Side-chain changes in an antibody Fv designed against Lactobacillus RelE

The target was the addiction module toxin RelE from Lactobacillus.

Target sequence: MCKKKLKFEMYERLNGHNEFYEYLNSLTVKEQAKLLSLIKQVELNGISVAVQQHWIGVIDSDIFKLRARFSNKRMRGLYFHVDDGKYVITHGFSKTTKKMPLRENKHAHDIRNEYYERKNYE

Starting Fv, numbered sequentially along each chain: VH: EVQLVESGGGLVQPGGSLRLSCAASGFTSSFEYANWVRQAPGKGLEWVANIRDDGSRAYYVDSVRGRFTISRDNAKNSLYLQMNSLRAEDTAVYYCARGEDSTVLSNPSAFEYWGQGTLVTVSS VL: DIQMTQSPSTLSASVGDRVTITCRASQSVFIYLAWYQQKPRKAPKLLIYKASTLQSGVPSRFSGSGSGTEFTLTISSLQPDDFATYYCQQYIMRPLTFGGGTKVEIK

Predicted complex (target, then binder):
Amino acid sequence: MCKKKLKFEMYERLNGHNEFYEYLNSLTVKEQAKLLSLIKQVELNGISVAVQQHWIGVIDSDIFKLRARFSNKRMRGLYFHVDDGKYVITHGFSKTTKKMPLRENKHAHDIRNEYYERKNYE
Amino acid sequence: EVQLVESGGGLVQPGGSLRLSCAASGFTSSFEYANWVRQAPGKGLEWVANIRDDGSRAYYVDSVRGRFTISRDNAKNSLYLQMNSLRAEDTAVYYCARGEDSTVLSNPSAFEYWGQGTLVTVSS
Amino acid sequence: DIQMTQSPSTLSASVGDRVTITCRASQSVFIYLAWYQQKPRKAPKLLIYKASTLQSGVPSRFSGSGSGTEFTLTISSLQPDDFATYYCQQYIMRPLTFGGGTKVEIK
């Protein structure tokens, strides 16, 4: 069985901000390592295993989440699919309640829209 | 065997144009960015631009934005740099560079592969 | 933009010396830092990536350390082939940026 190599990349906004980088930079070294290791595990093992292991989840038809935890920090990265095996992380945040914050989902959609409209500025 | 070969350098007047080419062979990658890096005589290295493997995204250092255009033709395994409105400070050896994308979130990768470089001289 | 500050700019050393070159980033690059060696009229050669991972074919006397904003390249026992200019480079964010270089010269 051929497995496609998966690859996550961070999105750089038109305004120059890389929001996932900013989130990573706000974390402790151990929290950074946990989140980056989680992403690497998804890339190495594929979507089917990642779903099974609860490393990823569905937000809606277009937006998905990476799920990492270190101590009391519940870390999330929202992402979308752009091409065969290619994924773009919109931003990260720490989950403070059990419910997914609606503003974070809307923000991920705004970034996805910017991603697809970007050729008008390039 | 992986190879990168640049061509198209030369002597040009300020305000002139040149098109650089980089022929690539032996690469296999996904989410790969191909890059141009330059080095002025006696100076350090400066990243200039890169472009995604599908050509959908290109990025530039501020000093060349609006004057240089990076492009690629995957059928020919070639990378290009169209340089317009050339200035004396653009005088440099231009390298194409890329790496295999093996590092999570590395976008772009560290440069494992370099061409030999092609000299661009902008002088009156 | 992430500025990379490299020191020293020039270093005189003898064969057999332990050489240490440092690189400081203006913002965290986590571990996404590379070291290159460049000899006159040659393309740069990748020595180390991910701060501490030795590229295939690079002698074990080269080592890298650090994370975040401070990084070190060490040559444990300088050899004649090691007289060259060394560059650090961050590759977490565009524009990709290099340090100013460290020229290692014979004493």

All structures and effects described here were predicted by computation, and none was measured in the laboratory.

The first trial made the heavy-chain changes R57F/A58K in CDR-H2, and the predicted effect was positive. R57 had lain against Y115 and R118 on a target helix and hydrogen-bonded to the Y115 backbone, but its positive charge sat close to that of R118. F57 kept both neighbours, extended to target K119 and formed a backbone hydrogen bond with target E122, while heavy-chain D54 gained a salt bridge to K119. A neutral ring plausibly suited this basic surface better. K58 only grazed the target, as alanine had. The trial could not divide the credit, and both changes were carried forward in the current lead.

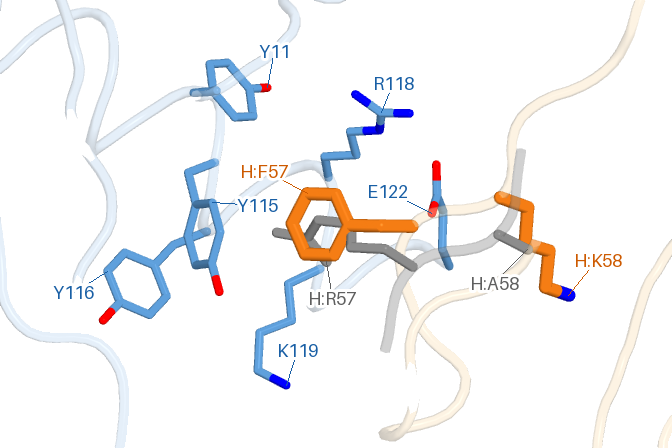
Heavy-chain R57F/A58K near target Y115, R118, K119 and E122, with old side chains gray, new ones orange and target residues blue. Each close-up shows one of several predicted models, with close polar atoms joined by dashes; the text follows the consensus of the predictions, so the two can differ.

In the second trial, heavy-chain K58T weakened the modelled interaction. Threonine replaced the lysine's glancing contacts with target R118 and E122 by a backbone hydrogen bond to E122. However, heavy-chain F31 left target K86, heavy-chain Y59 left target R118, and like charges drew together at two sites. The cost may therefore have arisen indirectly, from a shift in the surrounding interface. K58 was kept.

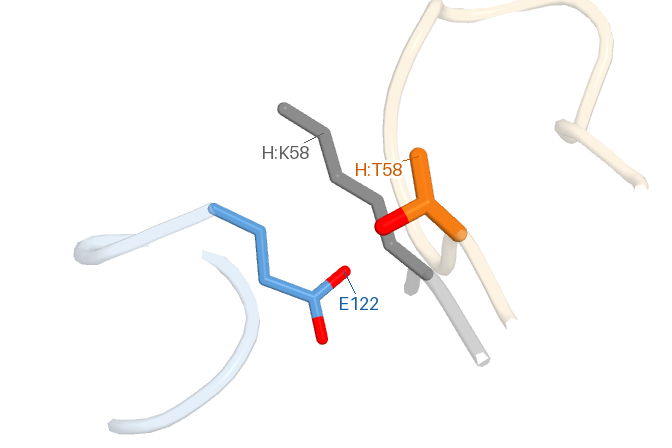
Heavy-chain K58T beside target E122.

The third trial paired heavy-chain K58T with light-chain R94Q and underperformed by a wide margin in silico. R94, in CDR-L3, had formed a salt bridge with E12 in a target loop, which neutral glutamine could not reproduce. Because K58T alone had been less damaging, losing this charge pair probably added to the harm. The variant could not be placed reliably on the target, so its own contacts remained unknown.

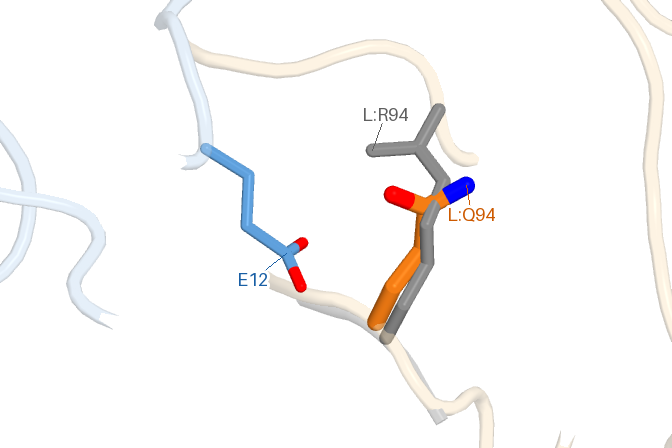
Light-chain R94Q near target E12, with the variant laid onto the earlier design's pose.

Heavy-chain Y59N, tested in the fourth trial, had a negative predicted effect. The CDR-H2 tyrosine had rested against both E12 and R118 of the target, whereas asparagine offered only a hydrogen bond to R118. The small amide apparently could not replace a ring broad enough to span both residues.

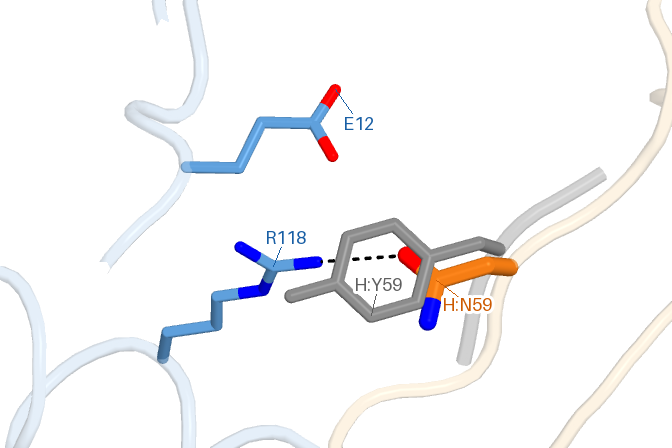
Heavy-chain Y59N with target E12 and R118.

With heavy-chain L105R in the fifth trial, the modelled interaction became much weaker. This CDR-H3 leucine had nestled among target F8, M10, F20, L36 and I39, a hydrophobic cluster formed by a strand and helices. Arginine found no stable partner, and the Fv adopted a different pose. The likely cause was the cost of burying a charge among nonpolar side chains.

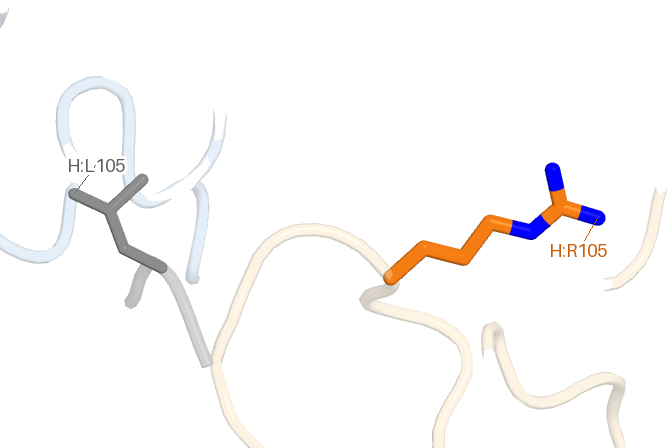
Heavy-chain L105R, with the old binder laid onto the new pose and no target residue near enough to draw.

The sixth trial made the reversion F57R in the heavy chain, which was expected to hurt. Arginine regained its hydrogen bond to the target Y115 backbone but gave up the phenylalanine's contacts with R118, K119 and E122. The salt bridge from heavy-chain D54 to target K119 also disappeared. Since K58 remained, this comparison showed that F57 made a predicted contribution of its own, probably by covering more of the helix.

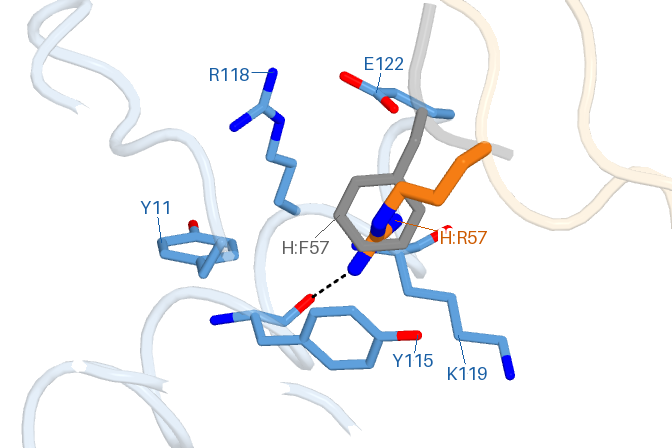
Heavy-chain F57R near target Y115, R118, K119 and E122.

In the seventh trial, heavy-chain F57W had a strongly negative predicted effect. Tryptophan hydrogen-bonded to target Y115 but lost the broad contact across Y115, R118 and K119, and heavy-chain R52 lost its own hydrogen bond to Y115. Aromatic character alone was thus insufficient, and the larger ring may have fitted the helix poorly.

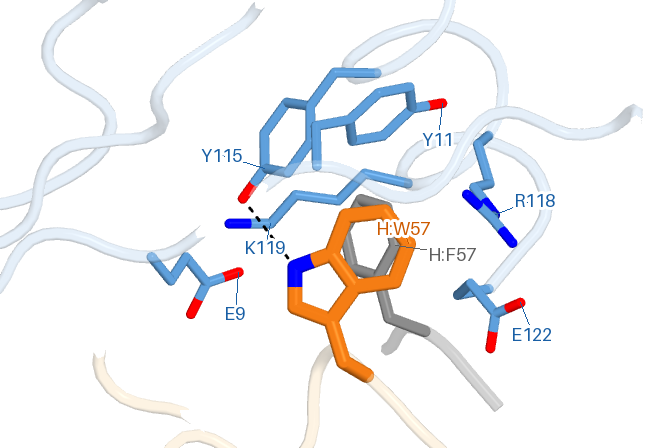
Heavy-chain F57W near target E9, Y115, R118 and K119.

The eighth trial combined heavy-chain Y33L/F57Y, and the modelled interaction weakened sharply. Leucine at position 33 in CDR-H1 could not maintain the tyrosine's hydrogen bond to target E9. Y57 touched only Y115 of the target residues that F57 had reached. Heavy-chain Y59 and L105 also lost contact with target E12 and F20, respectively. Either change could have been responsible, although the reduced coverage at position 57 echoed that of arginine and tryptophan.

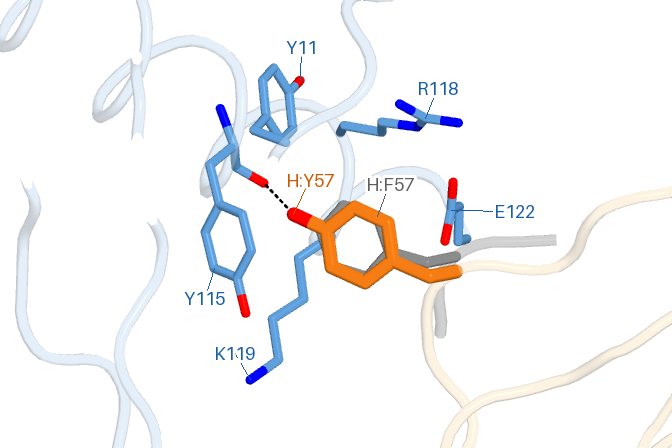
Heavy-chain F57Y near target Y115, R118, K119 and E122.

Heavy-chain Y33R underperformed the current lead in silico in the ninth trial. Although opposite in charge to target E9, arginine merely brushed it, and the tyrosine's hydrogen bond was lost. E9 already had a salt-bridge partner in heavy-chain R52, so a well-placed hydroxyl may have been more useful than a second positive charge.

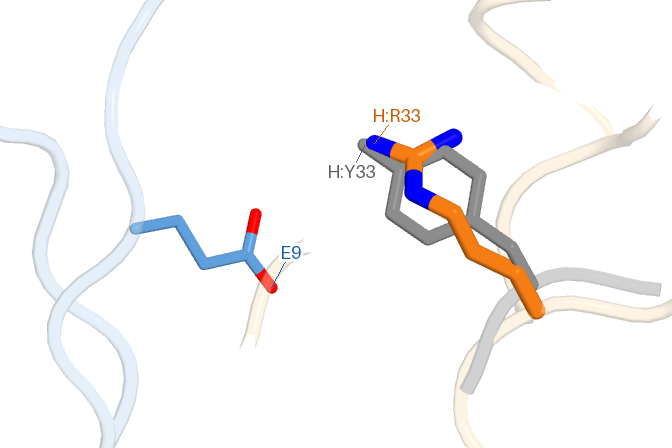
Heavy-chain Y33R beside target E9.

The tenth trial joined heavy-chain F31K to light-chain F30W, a pair expected to hurt considerably. In CDR-H1, F31 had covered target K7, E9 and K86, whereas lysine reached only target K4, perhaps repelled by the lysines on those strands. In CDR-L1, W30 kept the phenylalanine's contacts with target Y21, L24 and Q32, added L36 and hydrogen-bonded to N25. These contacts made F31K the likelier culprit, but neither change was tested alone.

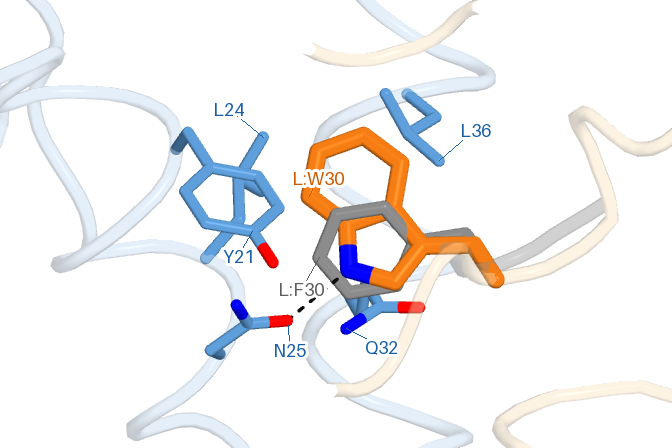
Light-chain F30W among target Y21, L24, N25, Q32 and L36.

In the eleventh trial, light-chain M93L strengthened the modelled interaction. The CDR-L3 methionine had touched only target Y21, while leucine reached both Y21 and the nearby loop residue N18. Its branched, less flexible side chain may have fitted this spot more snugly, outweighing the loss of the backbone hydrogen bond between heavy-chain F57 and target E122. L93 joined F57 and K58 in the current lead.

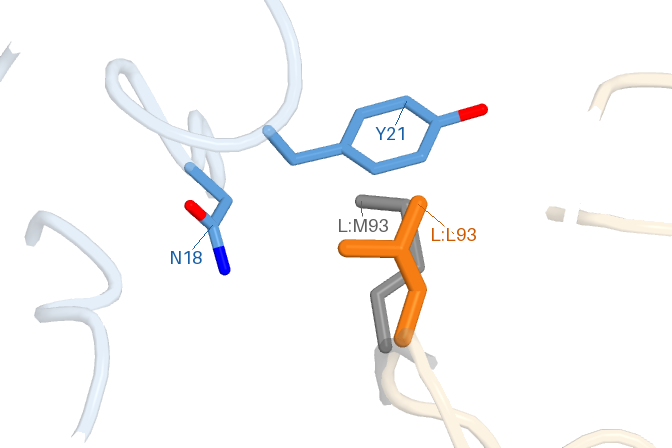
Light-chain M93L with target N18 and Y21.

For heavy-chain Y59L/L105R in the twelfth trial, the predicted effect was strongly negative. The Fv moved to another pose, in which L59 met target V29 instead of E12 and R118, and R105 skimmed target H17 instead of occupying the hydrophobic cluster. L105R had displaced the Fv on its own, so little could be inferred about Y59L.

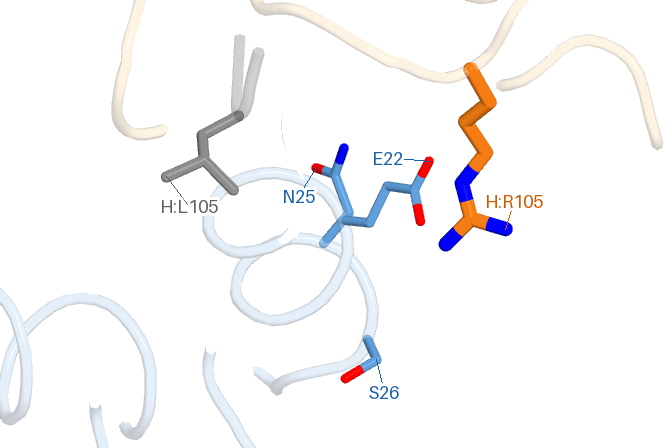
Heavy-chain L105R near target E22, N25 and S26, with the old binder laid onto the new pose.

Heavy-chain S102Y, in the thirteenth trial, was essentially neutral in silico. The CDR-H3 serine had made marginal contact with target K7, and tyrosine did the same with target K5. Heavy-chain F57 regained its backbone hydrogen bond to target E122 without evident benefit. Position 102 appeared too peripheral for extra bulk to matter, and serine was retained.

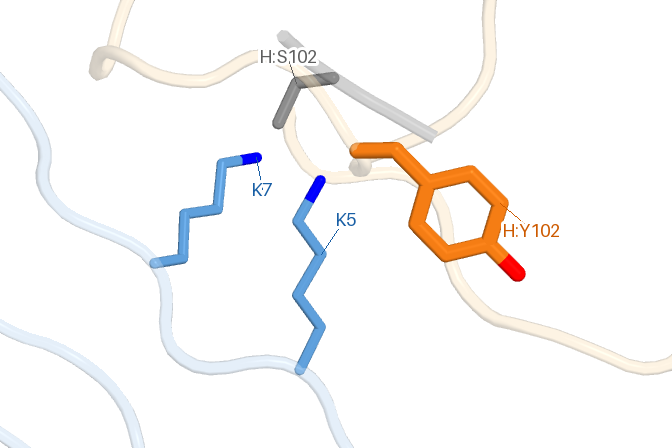
Heavy-chain S102Y near target K5 and K7.

The fourteenth trial introduced heavy-chain R52T/Y59D, which made the modelled interaction far weaker. R52, in CDR-H2, had linked two parts of the target through a salt bridge to E9 and a hydrogen bond to Y115, while Y59 had spanned E12 and R118. Neither replacement held a lasting contact, and the pose changed. Threonine lacked the arginine's reach and charge, and aspartate may have been repelled by target E12, but their effects could not be separated.

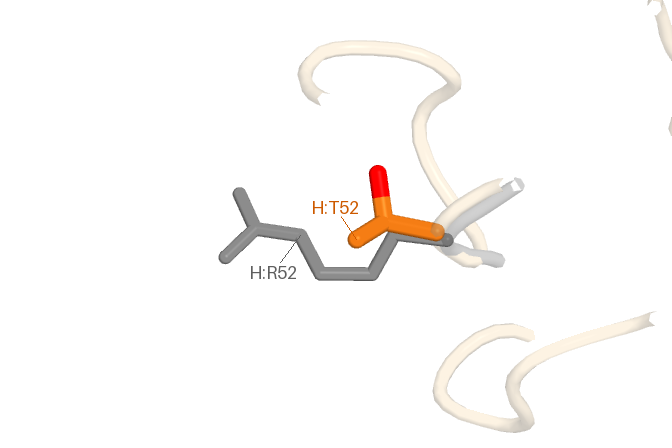
Heavy-chain R52T, with the old binder laid onto the new pose and no target residue within drawing range.

The best design overall came from the eleventh trial and carried heavy-chain R57F/A58K with light-chain M93L. It far outperformed the starting Fv in silico, and its interface was predicted with confidence.

Final sequence: VH: EVQLVESGGGLVQPGGSLRLSCAASGFTSSFEYANWVRQAPGKGLEWVANIRDDGSFKYYVDSVRGRFTISRDNAKNSLYLQMNSLRAEDTAVYYCARGEDSTVLSNPSAFEYWGQGTLVTVSS VL: DIQMTQSPSTLSASVGDRVTITCRASQSVFIYLAWYQQKPRKAPKLLIYKASTLQSGVPSRFSGSGSGTEFTLTISSLQPDDFATYYCQQYILRPLTFGGGTKVEIK

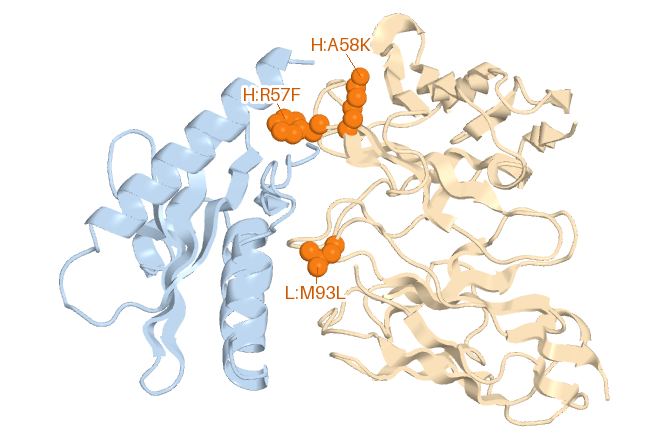
The whole final complex, with the target pale blue, the binder pale orange and side chains that differ from the start as orange spheres.

Taken together, the predictions favored nonpolar side chains at the main contact surfaces. These were heavy-chain L105 in the target cluster of M10, F20, L36 and I39, heavy-chain F57 along target Y115, R118 and K119, and light-chain L93 against target N18 and Y21. They also favored tyrosine at heavy-chain positions 33 and 59, and lysine over threonine at 58. Heavy-chain F31 over the target's strands, light-chain F30 beside target Y21, and the salt bridges from heavy-chain R52 and D53 and light-chain R94 to target E9, K86 and E12, respectively, appeared worth preserving, though none was tested alone. The predictions argued against placing a charge in the hydrophobic cluster, using arginine or tryptophan at heavy-chain position 57, and trading broad ring contacts for a lone hydrogen bond.